Interviewer: A cysteine, the second of an adjacent pair, lies on a strand in this binding site. What protein does it belong to?

Designer: L-dopachrome isomerase from Cyanophyceae, or possibly one domain of it. Every structure and binding outcome here comes from computation, not measurement.

Interviewer: The target sequence is: MPLIKLQTPLKPEPAAVEALLKSLSAALAKQVGKLEAYVMTAFEGGIPMTFAGSGDPCCYVEIKIDTPTA

The starting design, a 92-residue minibinder, is: DSSLYITIFIKLTEEDDNSIKITAIVEIYDPNTGSRKKMAEEAVVKKKDKKKPSFFKALFSLASFAVYIIPNPEDYRPDHLQNFLFFFAFLN

Modelled complex:
């Protein structure tokens, strides 16, 4: 099951988030050659995050894909 | 089939009123082979308008990068990450 998960302390407009997730879902399905019905996207905004002790604006993305290698 | 894990971390740090430092860290992990590739790049770019970068544009650029590397993740090269950082800075 292809998956994209995004996490950030930023709080964008809900409509912008929905548009982004829909775009990512379609793009991922196309790139891995899977039906979009098997794609999951998730967004977590407005959460506390640090990197190297810094609270500067940041974003973390995790992508898990099942590649057809045969 | 195989499973592949790609993680991307992006941080924006204001250098001064006219420039932003972008730090990107990408890790590609293939649990079937145990292969783990990690790349880190930094770029300092001028702001277009002294406005903070649009969150939506930043995430769209990240999606474009993710889509770009999926077909051949084992062929990932540092110049791909540098191109992403340049493209990301252009959108801001």

How do they meet?

Designer: The binder's first strand makes backbone hydrogen bonds along the target from Pro57 to Thr67, passing that cysteine, Cys59. A binder helix lies against the target helix bearing Leu20, Leu24 and Gln31. Mutations are always in the binder, and each mutant is compared with the reference, the best design so far.

Interviewer: What does Ser2 to Ile do?

Designer: It is predicted to be harmless, without improving on the reference. This loop residue loses its side-chain hydrogen bond to target Thr67 but keeps the backbone one, suggesting the hydroxyl is dispensable.

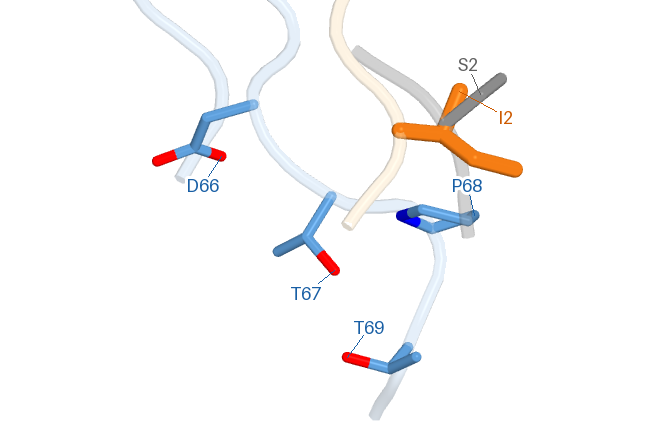
Ser2 to Ile near target Asp66 and Thr67, with the old side chain gray, the new one orange and target residues blue. The close-ups each come from a single predicted structure, whose polar contacts are dashed; the discussion ignores those that don't recur across predictions.

Interviewer: And Thr7 to Lys, Phe9 to Trp, Thr13 to Ser and Ser64 to Leu together?

Designer: The combination is predicted to be helpful and becomes the reference. On the strand, Lys7 keeps the contact with target Tyr60, while Trp9 keeps target Phe51 and trades Cys58 for Tyr60. Ser13 loses a hydrogen bond to target Asp56, and Leu64, on the helix, grazes target Leu24. A broad ring between two aromatics seems suitable, but no single mutation can be credited.

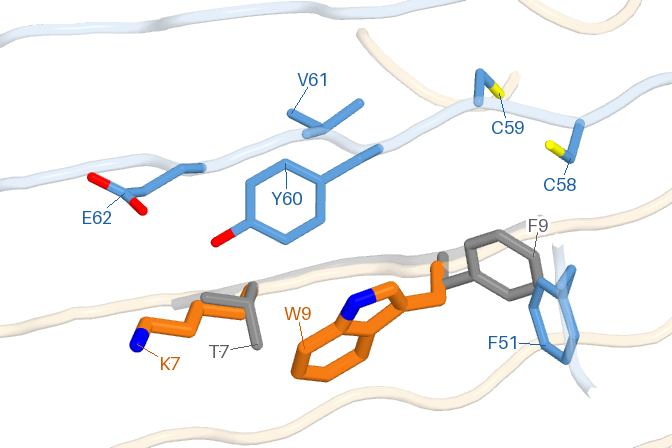
Phe9 to Trp and Thr7 to Lys, with target Phe51, Cys58 and Tyr60.

Interviewer: How about Ser3 to Trp with Leu4 to Asn?

Designer: That pair is predicted to be harmful. Trp3 spreads over target Met1, Lys64, Ile65 and Asp66, but loses serine's hydrogen bond to Asp66. Asn4 keeps the strand pairing, yet sets a polar amide against target Ile65, probably a poorer match than leucine.

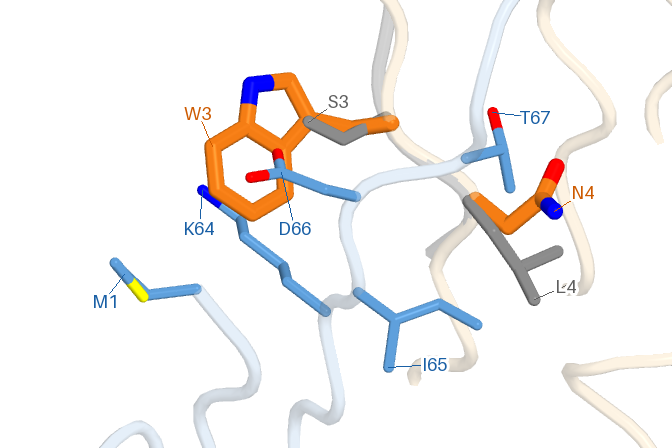
Ser3 to Trp and Leu4 to Asn, with target Met1, Lys64, Ile65 and Asp66.

Interviewer: Lys11 to Ile with Leu59 to Phe?

Designer: These are predicted to be harmless, so the reference stands. Ile11 keeps target Phe51 but leaves Asp56. On the helix, Leu59 meets target Leu6, Leu20, Phe43 and Cys59, whereas Phe59 retains only the cysteine. The contacts don't explain why these losses are tolerated.

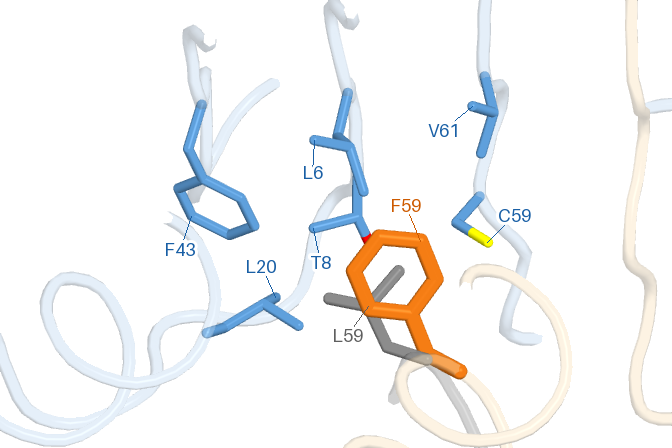
Leu59 to Phe among target Leu6, Leu20, Phe43 and Cys59.

Interviewer: What happens with Val67 to Ile and Pro71 to Ser?

Designer: They are predicted to be helpful, and both carry forward. Val67 reaches target Ala27 and Gln31; isoleucine, a carbon larger, adds Ile4, Leu28 and Ile63, apparently filling a hydrophobic pocket between helix and sheet. Ser71, just past the binder helix, hydrogen-bonds to target Gln31, which proline only brushes. Either could contribute.

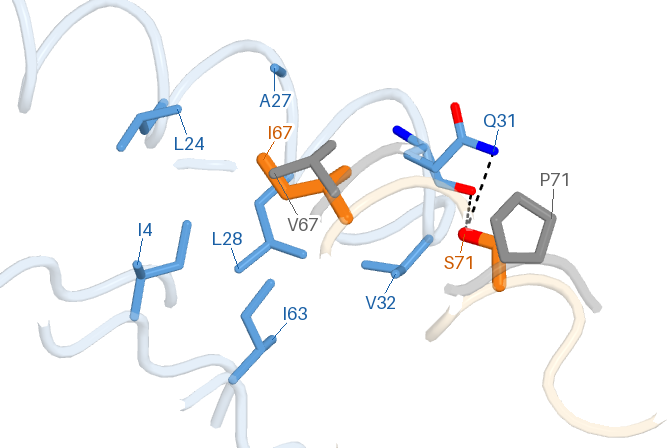
Val67 to Ile and Pro71 to Ser, with target Ile4, Leu28, Gln31 and Ile63.

Interviewer: And Tyr68 to Ser alone?

Designer: This too is predicted to be helpful, giving a new reference. Both side chains merely skim target Gln31, so the effect looks indirect. Binder Ile70 gains target Gln31 and Val32, and binder Leu62 gains Cys59, although Ile6 and Ser71 lose some packing. Removing the ring may let the helix settle.

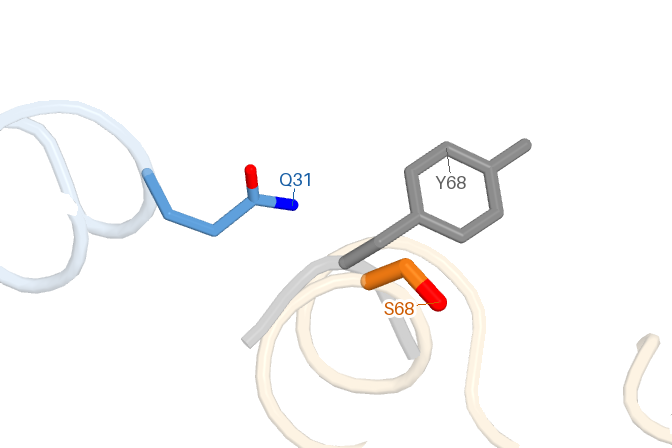
Tyr68 to Ser beside target Gln31.

Interviewer: What of Ile8 to Leu, Trp9 to Phe, Ile25 to Leu and Leu64 to Ala?

Designer: The set is predicted to be harmless, and isn't kept. Leu8 preserves the backbone bond to target Val61, Leu25 on the second strand still meets Phe51, and Phe9 covers Phe51, Cys58 and Tyr60. Ala64 gives up only a glancing contact with target Ala27. So neither Trp9 nor Leu64 appears essential.

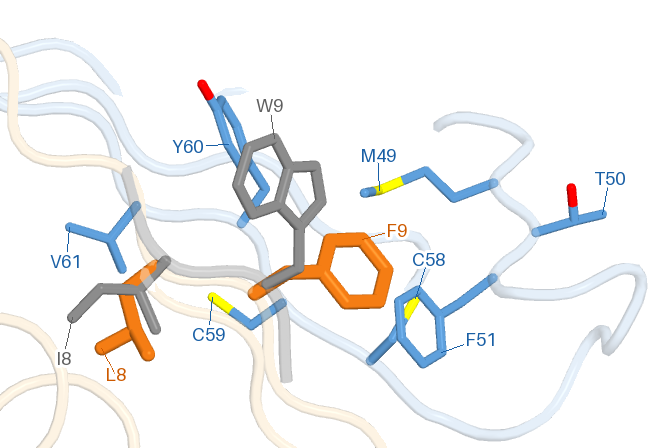
Trp9 to Phe and Ile8 to Leu, with target Phe51, Tyr60 and Val61.

Interviewer: Phe56 to Leu with Ala63 to Thr?

Designer: This helix mutant is predicted to be harmful. Phe56 rests on target Ala19 and Leu20, while leucine turns to Pro12 and Ala16. Thr63 meets target Leu24 as alanine does, but brings a hydroxyl and a branch that helices tolerate poorly. Binder Ile10 and Leu62 also lose their packing against target Cys59. Either mutation could be responsible.

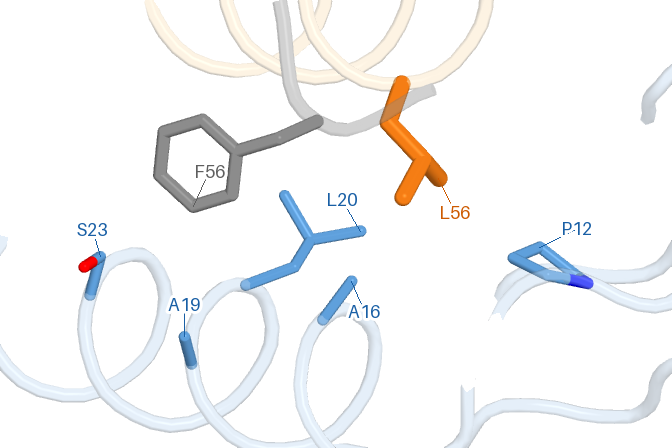
Phe56 to Leu, with target Pro12, Ala16, Ala19 and Leu20.

Interviewer: Suppose Val44 to Pro, Phe55 to Leu, Phe56 to Leu and Phe60 to Glu come together.

Designer: Together they are predicted to be harmful. Phe55 covers target Pro12, Ala16, Val17, Leu20 and Phe43, whereas Leu55 moves toward Leu10 and Pro57 through Cys59. Leu56 meets only target Pro12. Glu60 hydrogen-bonds to target Ser23 but loses Leu24 and puts a charge beside Leu20. Stripping these rings probably weakens the hydrophobic face, though Pro44, away from the target, might also disturb its own strand.

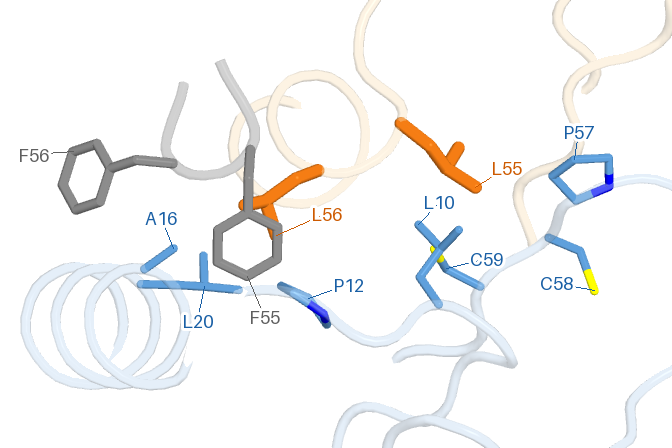
Phe55 to Leu and Phe56 to Leu near target Leu10, Pro12 and Leu20, with the old binder laid onto the new pose.

Interviewer: Ser2 to Thr, Trp9 to Phe, Ser13 to His and Ile70 to Thr?

Designer: The mutant is predicted to be harmless, leaving the reference in place. Thr2 stays peripheral, Phe9 again spans the target's aromatics, and His13 adds a hydrogen bond to target Asp56. Thr70 keeps target Ile63 and Ile65 but drops Gln31 and Val32. Gains and losses may cancel.

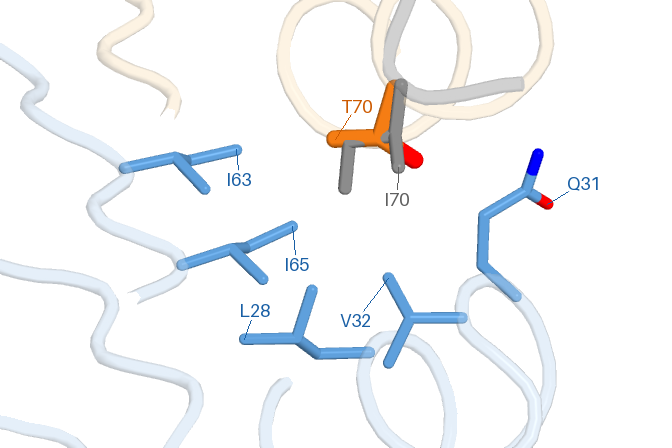
Ile70 to Thr, with target Gln31, Val32, Ile63 and Ile65.

Interviewer: What about Ser3 to Asn?

Designer: It is predicted to be harmless and isn't adopted, even though the contact with target Lys64 and the hydrogen bond to Asp66 disappear. That hints that the earlier Trp3 and Asn4 mutant suffers from the bulky ring or the polar residue at 4, more than from losing this bond.

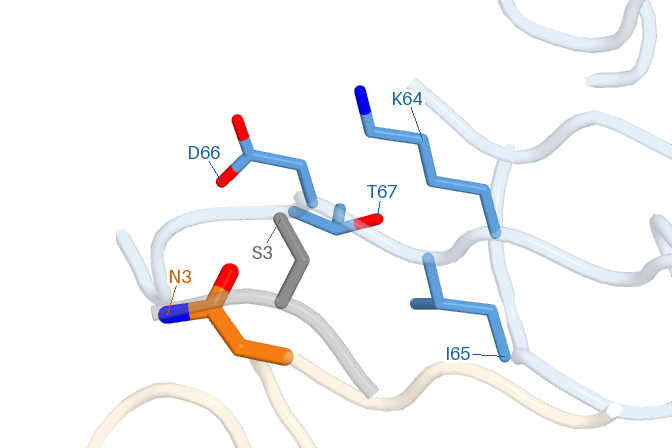
Ser3 to Asn beside target Lys64 and Asp66.

Interviewer: Ile67 to Ser?

Designer: That is predicted to be severely harmful. Serine keeps only target Gln31, abandoning Ile4, Ala27, Leu28 and Ile63, and the binder's pose shifts. As a lone mutation, it is good evidence that this pocket needs hydrophobic filling.

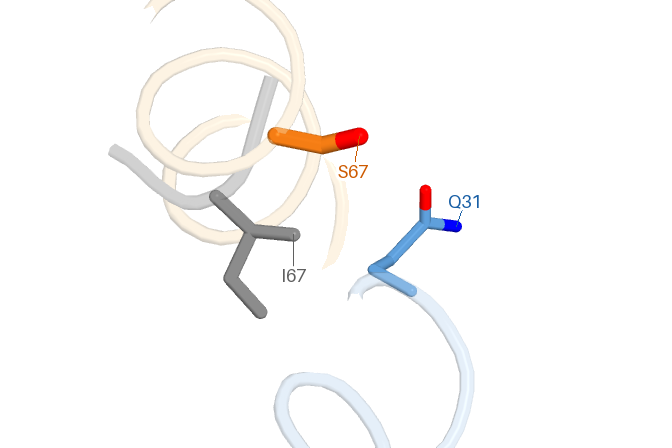
Ile67 to Ser near target Gln31, with the old binder laid onto the new pose.

Interviewer: And Ser2 to Ile with Ile67 to Leu?

Designer: The pair is predicted to be harmful. Ile2 stays at the fringe. Leu67 reaches most of the same pocket, but exchanges packing against target Gln31 for a backbone hydrogen bond, and binder Ile70 loses target Ile63. Binder Ser3 also loses its contacts. Since Ile2 alone is neutral in the starting design, leucine's shape is the likelier problem.

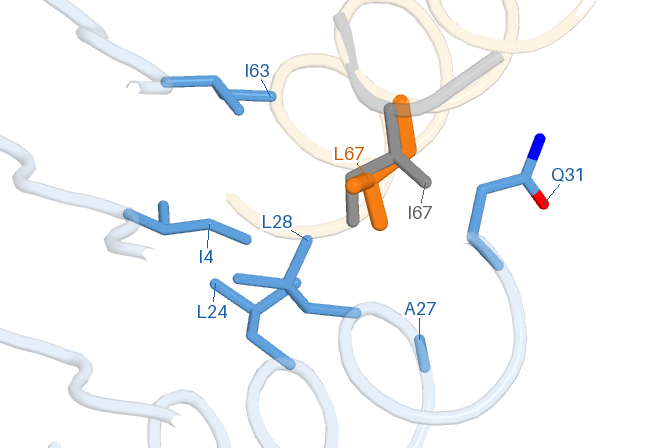
Ile67 to Leu among target Ile4, Ala27, Leu28, Gln31 and Ile63.

Interviewer: How does Phe55 to Leu with Ala63 to Gln fare?

Designer: It is predicted to be very harmful. Leu55 keeps target Pro12 and Phe43 and adds Leu10, but loses Ala16, Val17 and Leu20. Gln63 puts a long polar side chain against target Leu24 and Ala27, and binder Phe60 loses Leu24. Underfilling at one position and crowding at the other are both plausible.

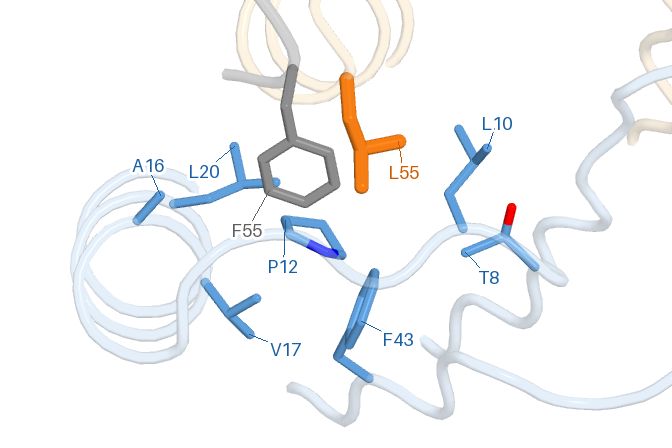
Phe55 to Leu, with target Pro12, Ala16, Val17, Leu20 and Phe43.

Interviewer: Phe56 to Met with Ala63 to Met?

Designer: These are predicted to be harmful, despite broader contact. Met56 keeps target Leu20 and swaps Ala19 for Pro12 and Ala16. Met63 reaches past target Leu24 to Ile4, Leu6, Val61 and Ile63. However, binder Ile10, Leu59 and Leu62 all stop packing against target Cys59, so the added bulk may wedge the helix away.

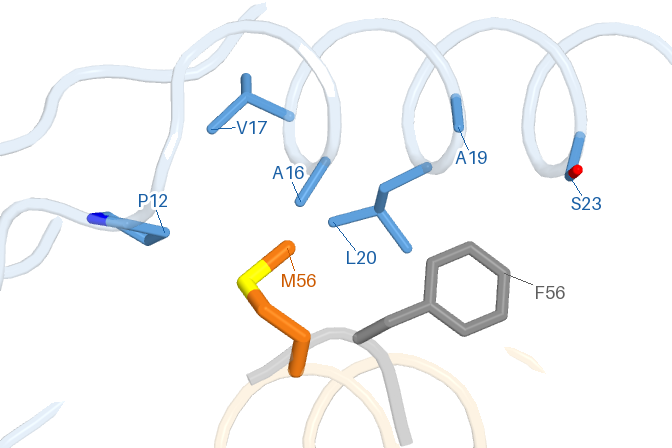
Phe56 to Met, with target Pro12, Ala16, Ala19 and Leu20.

Interviewer: Ile10 to Val with Phe60 to Tyr?

Designer: This conservative pair is predicted to be harmless, and the reference is unchanged. Val10 keeps both the backbone bond and the packing with target Cys59. The binder's Tyr60 covers target Leu20, Ser23 and Leu24 just as phenylalanine does, presumably because the ring is preserved.

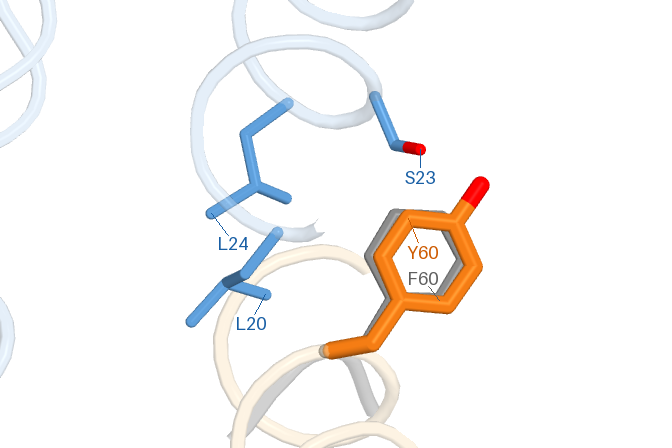
Phe60 to Tyr against target Leu20, Ser23 and Leu24.

Interviewer: Asp1 to Ser with Leu12 to Met?

Designer: They are predicted to be helpful and enter the reference. Residue 1 makes no lasting target contact either way, and Met12 keeps leucine's backbone bond to target Pro57. Binder Phe55 gains target Pro57 and Cys58, while Phe56 trades Ala19 for Pro12 and Leu59 loses Leu20. Repacking may be involved, but the mutated residues' own contacts don't explain the gain.

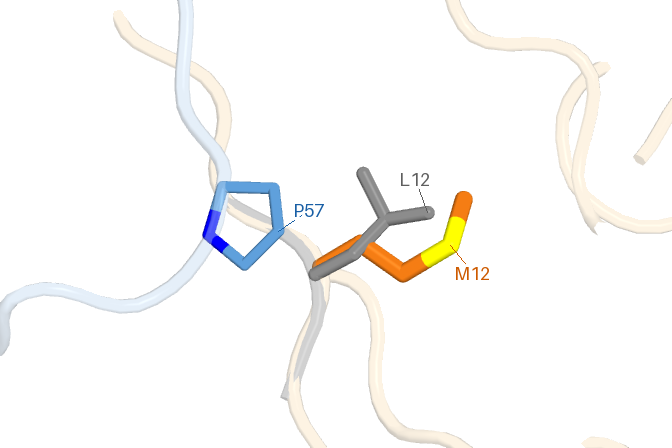
Leu12 to Met beside target Pro57.

Interviewer: And Leu59 to Ile with Asn72 to Pro?

Designer: That mutant is predicted to be harmful. Ile59 still meets target Cys59, and loop residue 72 stays clear of the target. Yet binder Leu62 loses target Cys59 and Val61, and Ala66 loses Ile63. Isoleucine's branching near the backbone, or proline's rigidity, may unsettle the helix.

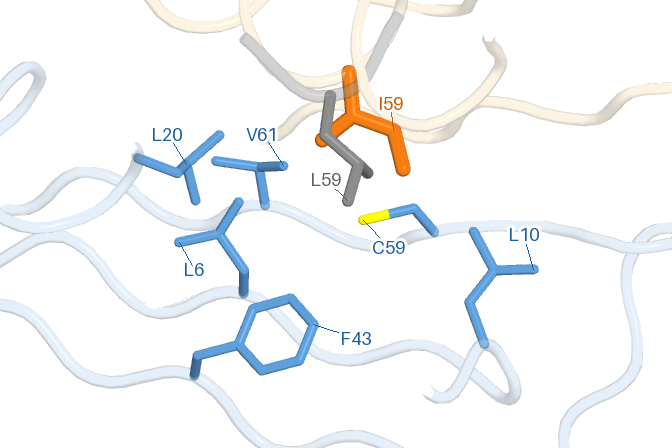
Leu59 to Ile, with target Leu6, Leu20, Cys59 and Val61.

Interviewer: Which design comes out best overall?

Designer: The one carrying Ser1, Lys7, Trp9, Met12, Ser13, Leu64, Ile67, Ser68 and Ser71. It is predicted to be far better than the start, with a confidently modelled interface.

Its sequence is: SSSLYIKIWIKMSEEDDNSIKITAIVEIYDPNTGSRKKMAEEAVVKKKDKKKPSFFKALFSLALFAISIISNPEDYRPDHLQNFLFFFAFLN

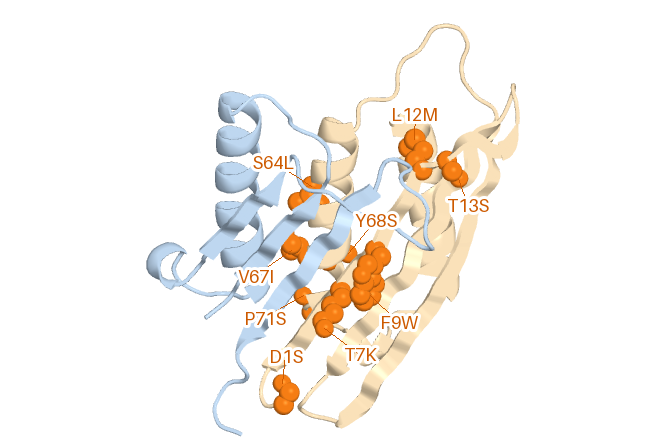
The final complex, with the target pale blue, the binder pale orange and side chains that differ from the start as orange spheres.

Interviewer: So what does this target want from a binder?

Designer: The predictions favor a strand paired through binder positions 4, 6, 8, 10 and 12, with hydrophobic side chains there and an aromatic at 9 against target Phe51 and Tyr60. Positions 2 and 3 accept some variation.

On the helix, the clearest preference is isoleucine at 67, filling the pocket of target Ile4, Leu28 and Ile63. The predictions also favor phenylalanines at 55 and 56, an aromatic at 60 over target Leu20 and Leu24, leucine at 59 and a small alanine at 63, though that evidence comes from combined mutations. Near target Gln31, they favor serine over tyrosine at 68, and a serine at 71 can supply a hydrogen bond.

They argue against shrinking 67 to a polar residue, and more tentatively against leucine there, a polar residue at 4, removing the helix's aromatic rings or enlarging 63.